# Shaping an antibody Fv against an HTH Crp-type domain

Let's begin with our starting design, an antibody Fv, and how it sits on an HTH Crp-type domain-containing protein from Gammaproteobacteria.

Target sequence: MIALLEDVTFSAIDTRLSKVLLAEESGIITLTHQELATKLGSAREVISRHLKRFEAYGWVSLNRGTVTLLDTEALGKIADKH

Starting design: VH: EVQLVQSGAEVKKPGESLRISCKGSGYTFTYVLFSWVRQMPGKGLEWMGRIPLHNGLTNYSPSFQGHVTLSADKSISTAYLQWSSLKASDTAIYYCARTVYVDDIMQESWGQGTLVTVSS VL: DIQMTQSPSSLSASVGDRVTITCRASQSVEDDLNWYQQKPGKAPKLLIYATDILQSGVPSRFSGRLSGTDFTLTISSLQPEDFATYYCQQDYGPTRTFGQGTKVEIK

Computed backbone of the complex, before any changes:
């Protein structure tokens, strides 16, 4: 039978990142990964990995110097899971 | 550790439609990214596009935008690559890849490839 | 529209040699650069992602780095099973681009 490998345990960083992203009402965040890391008290590499995961999920689009929100409903669910 | 099984080789004529598939076996992940890669005979790898299984919001390489359609069926963990009208230049091997993140660690699996031959 | 240029296009080396393959992006991709190995008749295999992170099961003789504008893949001591074609790939932003590949032949 199918073994459900649940990869859904979202960390406190996921929640906080989602909240920071959703705070931008335009849905376009013009902060670098380093600037986001500074806001979140984290390392750039950590934030970049979390953003790459959000991109793989289809929740954001990553370009140089910007994060564009694609699925604010999904991000909102993560932001509310605290 | 997930095996990706792609549909079998195809022989088609220009102008015909085609859909090929890529299925993950065994495990079901909620958040999975499928990617498609073309390799023309004797040539390198060309990234075609990607589709997140969760919400289907695709991204295409500019070279393939409008030429192919990516889709997915979440209920059977299957991704599809489709042409509405094949060209002879579509003759190639088409690979699918599946990307998951376990915590922050990227893990990627590849299918065996599907040979598509388009000839007059 | 990020172009990836690999060099050399091919090389021949002996078992035990140190081999270096270079990849340059047409614009900054930060550290979002992956390396793949493909053996004849097989699907590609991810070796390294994010410039220098080895995939599980990849031998430690493989390493990646960014120096200036050049990403490099290094094989510190070439083994017979390392005969393959190697591709870099940028994955910065919504699209990905492969380099044209480097064929490594063992003398």
């Amino acid at each position: 039978m199918i073994a459900l490998l649940e990869d859904v345990t979202f960390s406190a960083i996921d929640t906080r990142l989602s909240k920071v992203l959703l705070a931008e009402e335009s849905g376009i965040i013009t902060l670098t990964h380093q600037e986001l890391a500074t806001k979140l008290g984290s390392a750039r590499e950590v934030i970049s990995r979390h953003l790459k995961r959000f991109e793989a999920y289809g929740w954001v689009s990553l370009n140089r110097g910007t994060v564009t929100l694609l699925d604010t409903e999904a991000l909102g669910k993560i932001a509310d899971k605290h | 550790e997930v095996q990706l099984v792609q549909s079998g080789a195809e022989v088609k004529k220009p102008g015909e439609s085609l859909r090929i598939s890529c299925k993950g076996s065994g495990y079901t992940f909620t958040y999975v990214l499928f990617s498609w890669v073309r390799q023309m005979p004797g040539k390198g790898l060309e990234w075609m596009g990607r589709i997140p299984l969760h919400n289907g919001l695709t991204n295409y390489s500019p070279s393939f935008q409008g030429h192919v359609t990516l889709s997915a069926d979440k209920s059977i963990s299957t991704a599809y690559l489709q042409w509405s009208s094949l060209k002879a230049s579509d003759t190639a091997i088409y690979y699918c890849a599946r990307t998951v993140y376990v915590d922050d660690i990227m893990q990627e699996s590849w299918g065996q490839g599907t040979l598509v031959t388009v000839s007059s | 529209d990020i172009q990836m240029t690999q060099s050399p296009s091919s090389l021949s080396a002996s078992v035990g040699d140190r081999v270096t393959i270079t990849c340059r992006a047409s614009q900054s991709v930060e550290d979002d650069l992956n390396w793949y190995q493909q053996k004849p008749g097989k699907a590609p295999k991810l070796l390294i992602y994010a410039t220098d992170i080895l995939q599980s099961g990849v031998p430690s003789r493989f390493s990646g780095r960014l120096s200036g504008t050049d990403f490099t893949l290094t094989i510190s001591s070439l083994q017979p099973e390392d005969f393959a074609t190697y591709y870099c790939q940028q994955d910065y932003g919504p699209t990905r681009t492969f380099g044209q590949g480097t064929k490594v032949e063992i003398k």

Numbering runs sequentially along each chain, without an antibody numbering scheme. Every structure and outcome here is a model's prediction, and none comes from a lab measurement.

VH Tyr31 rests against target Val8, Tyr57 and Trp59. Nearby, VH Leu33 touches target Ala56, VH Tyr101 lies against target Lys52, Arg53 and Ala56, and VH Arg50 pairs with target Glu55. The light chain brings acidic side chains: VL Glu30 and Asp31 form salt bridges with target Arg44, and VL Asp91 with target Lys52.

We compare each trial with the baseline, the best design so far.

## 1. VH Y31R/Y101F/D103N

Together these mutations are expected to leave affinity about the same. VH Arg31 keeps target Tyr57 and Trp59, trading Val8 for Glu6. VH Phe101 still covers target Arg53 and Ala56 but releases Lys52, while VH Asn103 only grazes target Asp7. Gains and losses may cancel, and we keep the starting design.

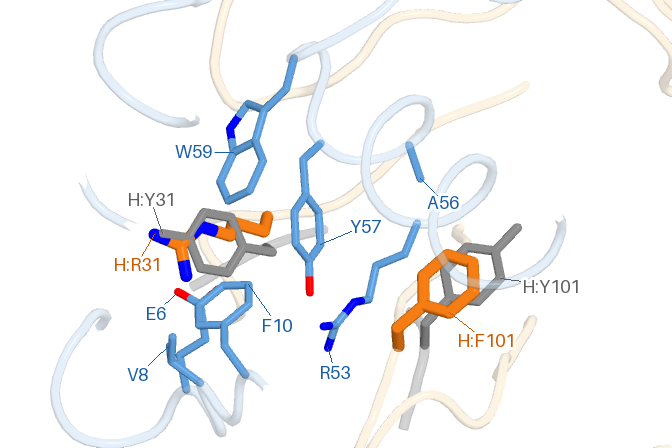
VH Y31R/Y101F near target Glu6, Arg53, Tyr57 and Trp59, with old side chains gray, new ones orange and target residues blue. Only one of the repeated predictions is pictured each time, with dashes for its possible hydrogen bonds; the description keeps to bonds found in a majority of the models.

## 2. VL Y92F

Removing this CDR-L3 hydroxyl makes no appreciable predicted difference. Phenylalanine lies against target Arg64 just as tyrosine does, so the hydroxyl seems dispensable. The backbone of VL Ser28 picks up a hydrogen bond to that arginine, but the baseline stands.

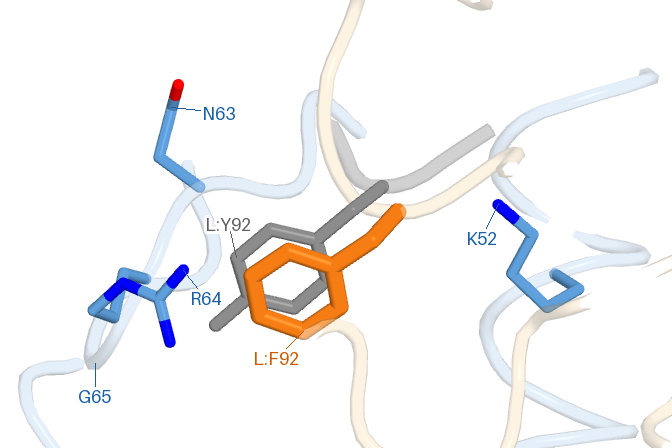
VL Y92F with target Lys52, Asn63 and Arg64.

## 3. VL D31V

This CDR-L1 mutation is expected to hurt. The aspartate forms a salt bridge with target Arg44, which valine cannot do, and the variant cannot be placed reliably on the target. We infer that negative charge is useful here, and keep the aspartate.

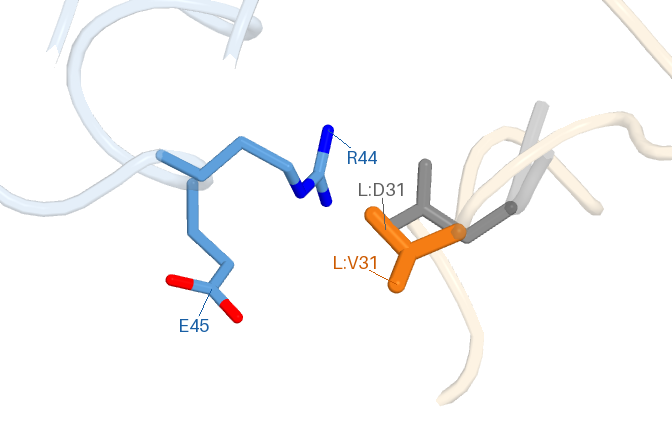
VL D31V beside target Arg44 and Glu45.

## 4. VH T28R/Y31S and VL G93N

The combination brings a large predicted loss, with no dependable binding pose. In the baseline, VH Thr28 touches target Leu4, VH Tyr31 covers target Val8, Tyr57 and Trp59, and VL Gly93 skims the target around Lys52 and Glu55. Shrinking the tyrosine to serine is a plausible culprit, but we cannot separate the mutations, and all are dropped.

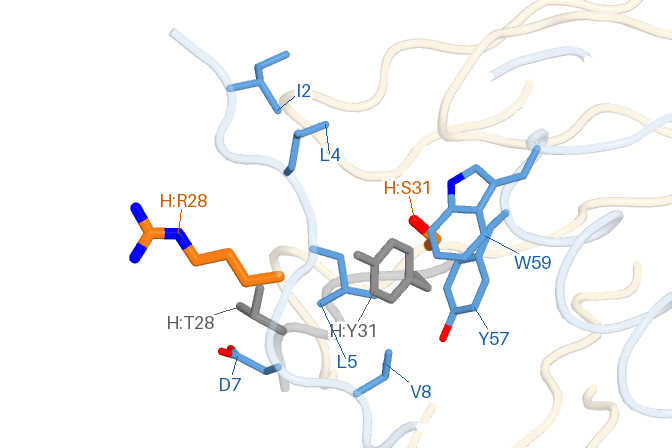
VH T28R/Y31S with target Leu4, Val8, Tyr57 and Trp59.

## 5. VH L33I

Moving the branch in this CDR-H1 side chain is expected to enhance affinity. Leucine touches target Ala56, whereas isoleucine reaches Tyr57 as well, which suggests a closer fit to this hydrophobic helix end.

The Fv also shifts. VH Arg50 gives up its salt bridge with target Glu55 to lie against Ala56, and VH Leu57 meets target Gly58 as VH Pro52 leaves it. L33I enters the baseline, so the contacts we start from now differ somewhat.

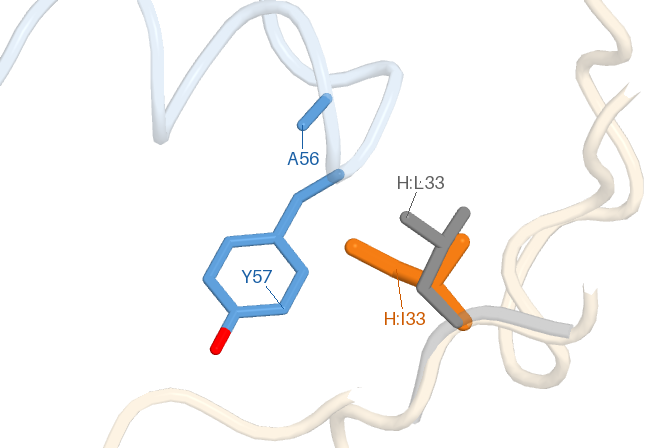
VH L33I at target Ala56 and Tyr57, with the old binder laid onto the new pose.

## 6. VH T30Y/N55I and VL P94H

Here we see a large predicted loss, and the pose becomes uncertain. VH Thr30 and VL Pro94 have only glancing contacts in the baseline, but VH Asn55 hydrogen-bonds to target Asp71 and the backbone of Tyr57. An isoleucine side chain can make neither bond. That may explain the loss, although the added bulk at the other sites could contribute. We discard the set.

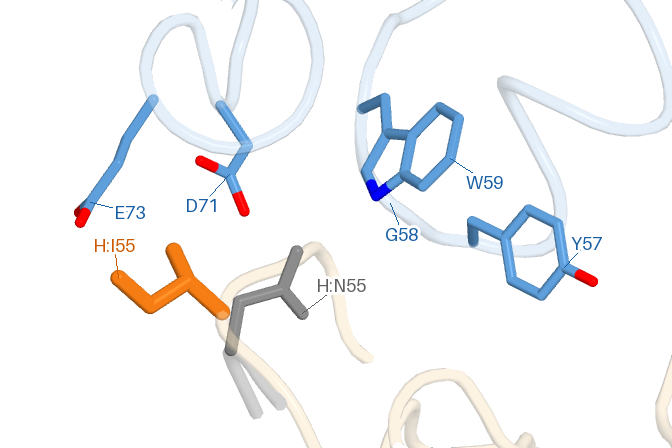
VH N55I near target Tyr57, Gly58 and Asp71, with the variant laid onto the baseline pose.

## 7. VH Y31R

On its own, in the current baseline, this mutation is expected to reduce affinity. Tyrosine nestles among target Phe10, Tyr57 and Trp59. Arginine holds only Tyr57, hydrogen-bonding to its backbone. The pose shifts, restoring the salt bridge from VH Arg50 to target Glu55 but pulling VH Ile33 and Pro52 off target Tyr57.

Trial 1 tolerated this arginine with other mutations and a different pose, so context matters. In this setting a ring seems the better match, and the tyrosine stays.

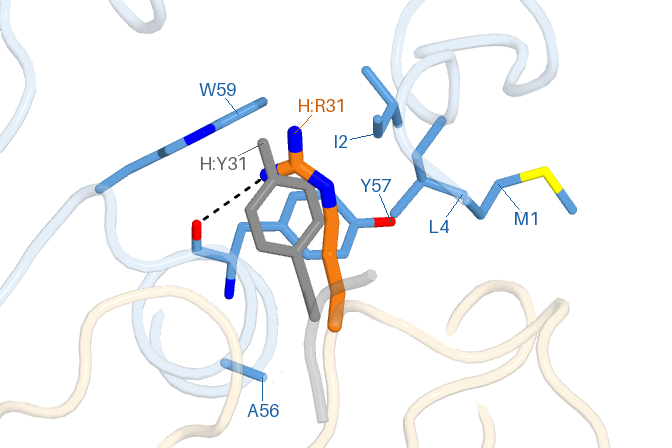
VH Y31R near target Ala56, Tyr57 and Trp59, with the old binder laid onto the new pose.

## 8. VH Y27T

This smaller CDR-H1 side chain is expected neither to help nor to hurt. Tyrosine leans on target Asp7, and threonine has no lasting target contact. That contact apparently contributes little, and the baseline is unchanged.

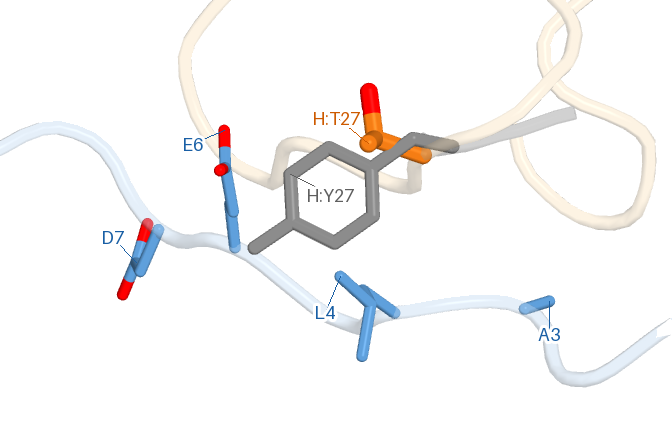
VH Y27T with target Leu4, Glu6 and Asp7.

## 9. VH V32P

Proline here gives a predicted loss. Neither residue steadily touches the target, and the one contact change is that VH Asp104 no longer sits close to the like-charged target Asp14, which does not explain a loss. Perhaps proline distorts the backbone between VH Tyr31 and Ile33. We keep valine.

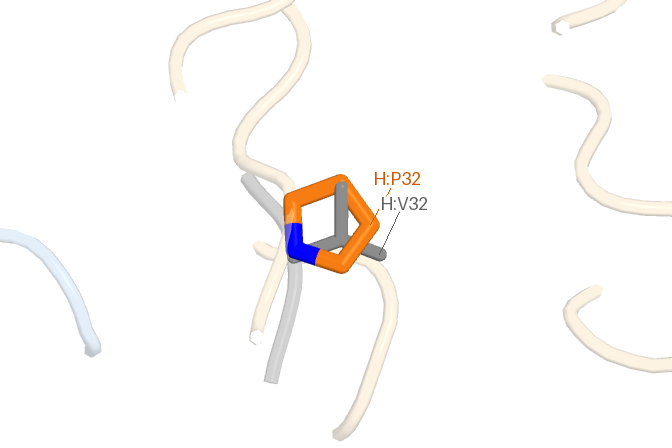
VH V32P, with no target residue close enough to be drawn.

## 10. VL E30M

Predicted affinity holds about steady with this mutation. The glutamate's salt bridge to target Arg44 disappears, and methionine merely brushes the arginine. Compare the neighboring VL Asp31 in trial 3: salt bridges evidently differ in what they are worth. The baseline retains its glutamate.

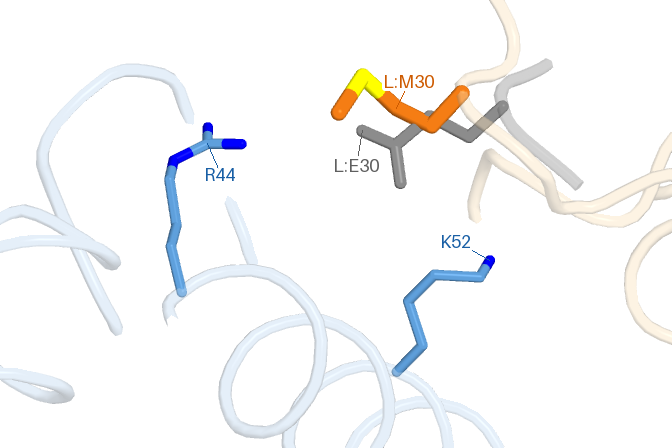
VL E30M with target Arg44 and Lys52.

## 11. VH I33T

This substitution is expected to hurt badly. Isoleucine sits against target Ala56 and Tyr57, while the threonine variant finds no reliable pose. Threonine shares isoleucine's branching at the beta carbon but is smaller and polar. Taken with leucine, this suggests the site needs both hydrophobic bulk and a suitable shape. Isoleucine remains.

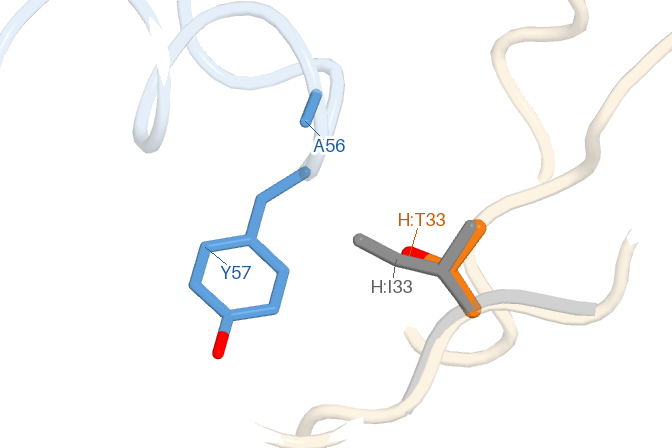
VH I33T at target Ala56 and Tyr57, with the variant laid onto the baseline pose.

## 12. VH D104Q

A large predicted loss follows this CDR-H3 mutation. Aspartate forms a salt bridge with target Arg53, despite lying near the negatively charged target Asp14. Glutamine removes both the attraction and the repulsion, and instead touches and hydrogen-bonds to target His50. The salt bridge appears to outweigh both the repulsion and the replacement contacts, so we keep aspartate.

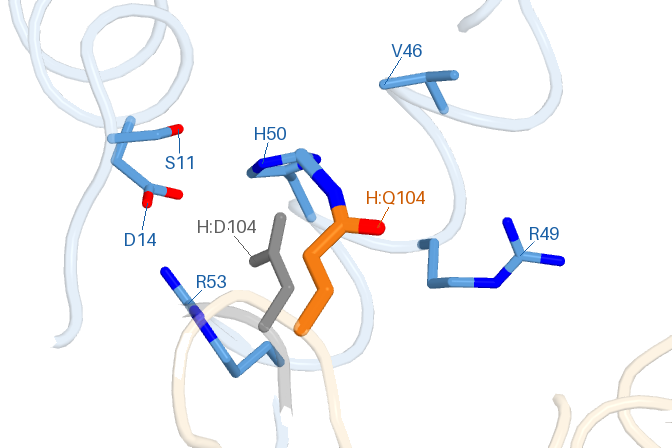
VH D104Q among target Asp14, His50 and Arg53.

## 13. VH Y27W

The larger ring is expected to help. Curiously, tryptophan loses the tyrosine's contact with target Asp7 and makes no stable one of its own. Elsewhere, VH Tyr31 reaches target Ala74, the backbone of VH Asp103 hydrogen-bonds to target Arg53, and VH Asp104 is no longer close to target Asp14.

Threonine also lost Asp7, without a predicted gain, so tryptophan may act indirectly by settling the loops. We carry Y27W forward.

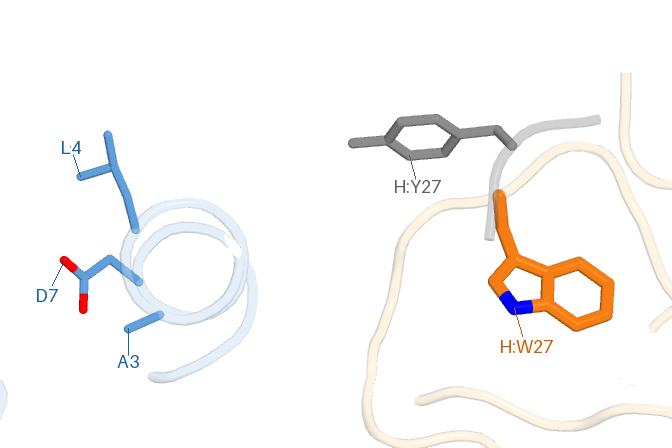
VH Y27W near target Ala3, Leu4 and Asp7.

## 14. VH P52L and VL D31R/Y92R

These mutations are expected to reduce affinity. VH Leu52 keeps the proline's contact with target Tyr57, and VL Arg92, like the tyrosine, only skims the surface. VL Asp31, which by now pairs with target Arg49, becomes an arginine with no steady partner.

The pose moves, and new hydrogen bonds come at the expense of contacts such as VH Tyr31 with target Ala74. Placing positive charge beside a basic helix is a likely cause, consistent with trial 3, but it is not isolated here. The baseline stays.

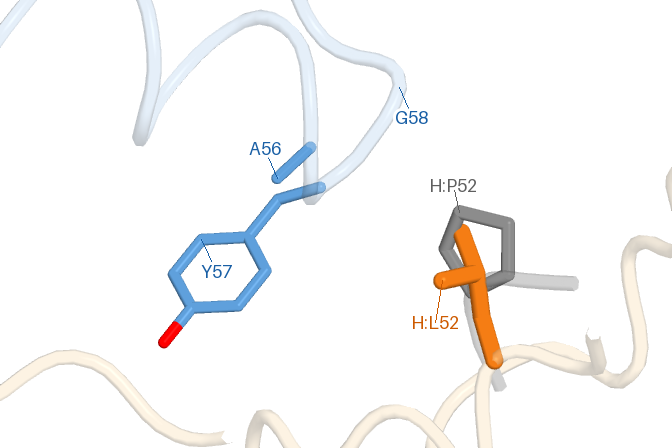
VH P52L with target Ala56, Tyr57 and Gly58.

## 15. VH Y101W/D103P/D104Y

Rewriting CDR-H3 this way produces a large predicted loss and no trustworthy pose. In the baseline, VH Tyr101 lies against target Arg53 and Tyr57, VH Asp103 pairs backbone to backbone with target Thr9, and VH Asp104 bridges to target Arg53. Tryptophan adds bulk, proline lacks a backbone NH, and tyrosine removes the charge. Any could matter, and none is kept.

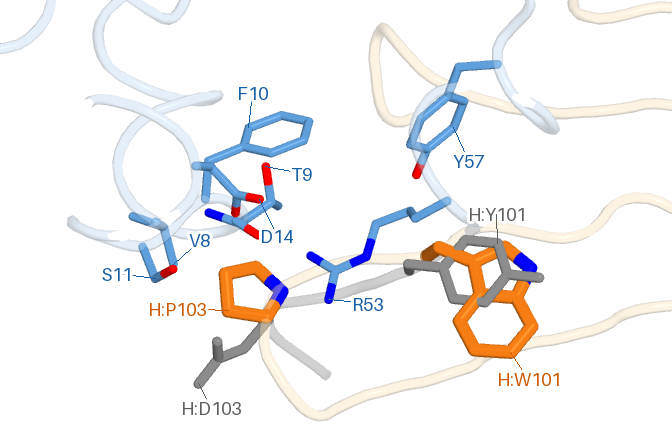
VH Y101W/D103P near target Thr9, Arg53 and Tyr57, with the variant laid onto the baseline pose.

## 16. VH F29I/L57I/D104G

This set is expected to reduce affinity sharply, and its placement is uncertain. It alters VH Phe29, which rests on target Thr9, and VH Leu57, which rests on target Gly58. It also removes the salt bridge from VH Asp104 to target Arg53. Trial 12 makes that a strong suspect, though the isoleucines may share the blame. We stay with the baseline.

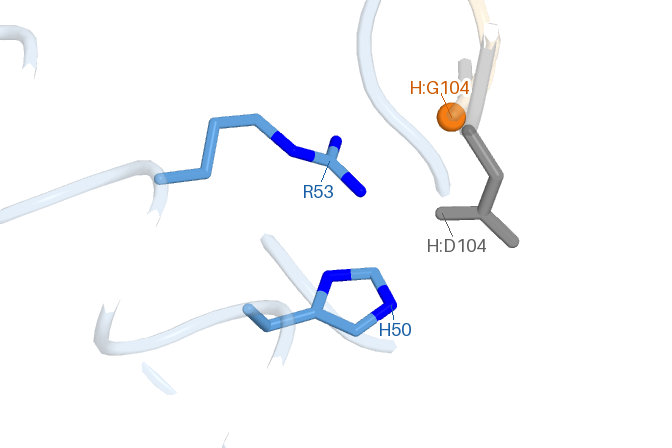
VH D104G near target His50 and Arg53, with the variant laid onto the baseline pose.

## 17. VH Y31F and VL D32F/Y92S

Together these give a predicted gain. VH Phe31 retains target Phe10, Tyr57, Trp59 and Ala74 and adds Ile78, a hydrophobic setting that plausibly suits a ring without a hydroxyl. VL Phe32 exchanges the aspartate's salt bridge with target Lys52 for packing against Arg49 and Lys52, whose long side chains can accommodate an aromatic face. VL Ser92, like tyrosine, hardly touches target Lys52.

VL Pro94 also settles onto target Glu55, while VH His54 loses its contacts with target Trp59 and Asp71. We cannot credit any single mutation, and all three join the baseline.

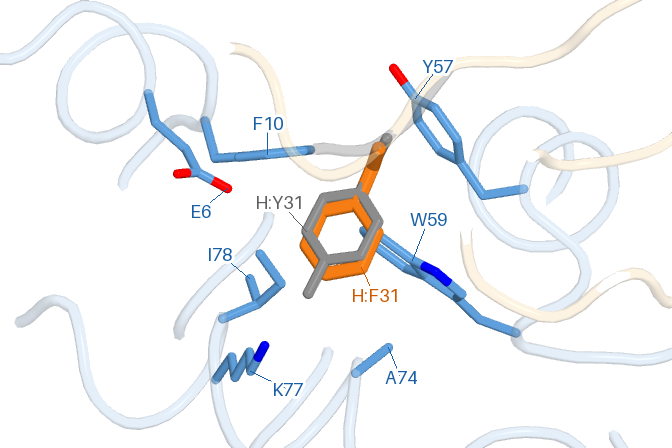
VH Y31F among target Phe10, Tyr57, Trp59, Ala74 and Ile78.

## 18. VH R50W

This CDR-H2 mutation is expected to hurt. Tryptophan touches target Ala56 just as arginine does, yet VH Thr30 loses its hydrogen bonds to target Glu6. The local contacts offer little explanation, though the rigid ring may disturb how the loops sit. We keep arginine.

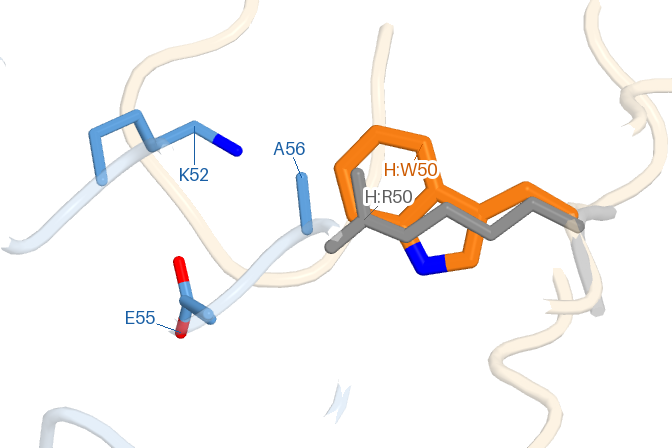
VH R50W with target Lys52, Glu55 and Ala56.

## What this target wants from a binder

The best design overall comes from trial 17 and carries VH Y27W/Y31F/L33I and VL D32F/Y92S. Its interface is modelled with confidence, and it represents a large predicted gain over the start.

Final design: VH: EVQLVQSGAEVKKPGESLRISCKGSGWTFTFVIFSWVRQMPGKGLEWMGRIPLHNGLTNYSPSFQGHVTLSADKSISTAYLQWSSLKASDTAIYYCARTVYVDDIMQESWGQGTLVTVSS VL: DIQMTQSPSSLSASVGDRVTITCRASQSVEDFLNWYQQKPGKAPKLLIYATDILQSGVPSRFSGRLSGTDFTLTISSLQPEDFATYYCQQDSGPTRTFGQGTKVEIK

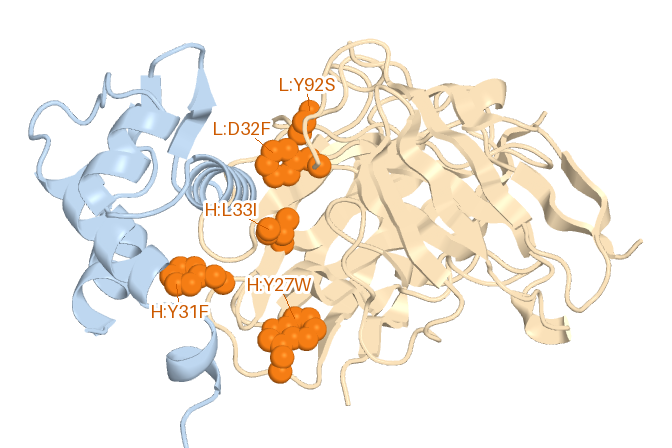
The whole final complex, with the target pale blue, the binder pale orange and side chains that differ from the start shown as orange spheres.

First, the predictions favor hydrophobic coverage around target Tyr57. That means an aromatic ring at VH position 31, facing target Phe10, Tyr57, Trp59, Ala74 and Ile78, and isoleucine at VH position 33, against target Ala56 and Tyr57. Tryptophan at VH position 27 seems to help indirectly.

Second, they favor selected acids facing the target's basic helix, above all VH Asp104 at target Arg53, along with VL Asp31 at target Arg49. VL Asp91 pairs with target Lys52, though it is never varied. The same helix accommodates VL Phe32, while VL positions 30 and 92 look comparatively permissive.

Third, the favored design keeps hydrogen bonds from VH Thr30 to target Glu6, from VH Asn55 to target Asp71 and the backbone of Tyr57 and Gly58, and from the CDR-H3 backbone to target Thr9 and Tyr57. Their individual worth remains untested.

The predictions argue against removing the negative charge at VH position 104 or VL position 31, and against a small polar residue at VH position 33. They also disfavor VH Pro32, VH Trp50 and, with Ile33 in place, VH Arg31.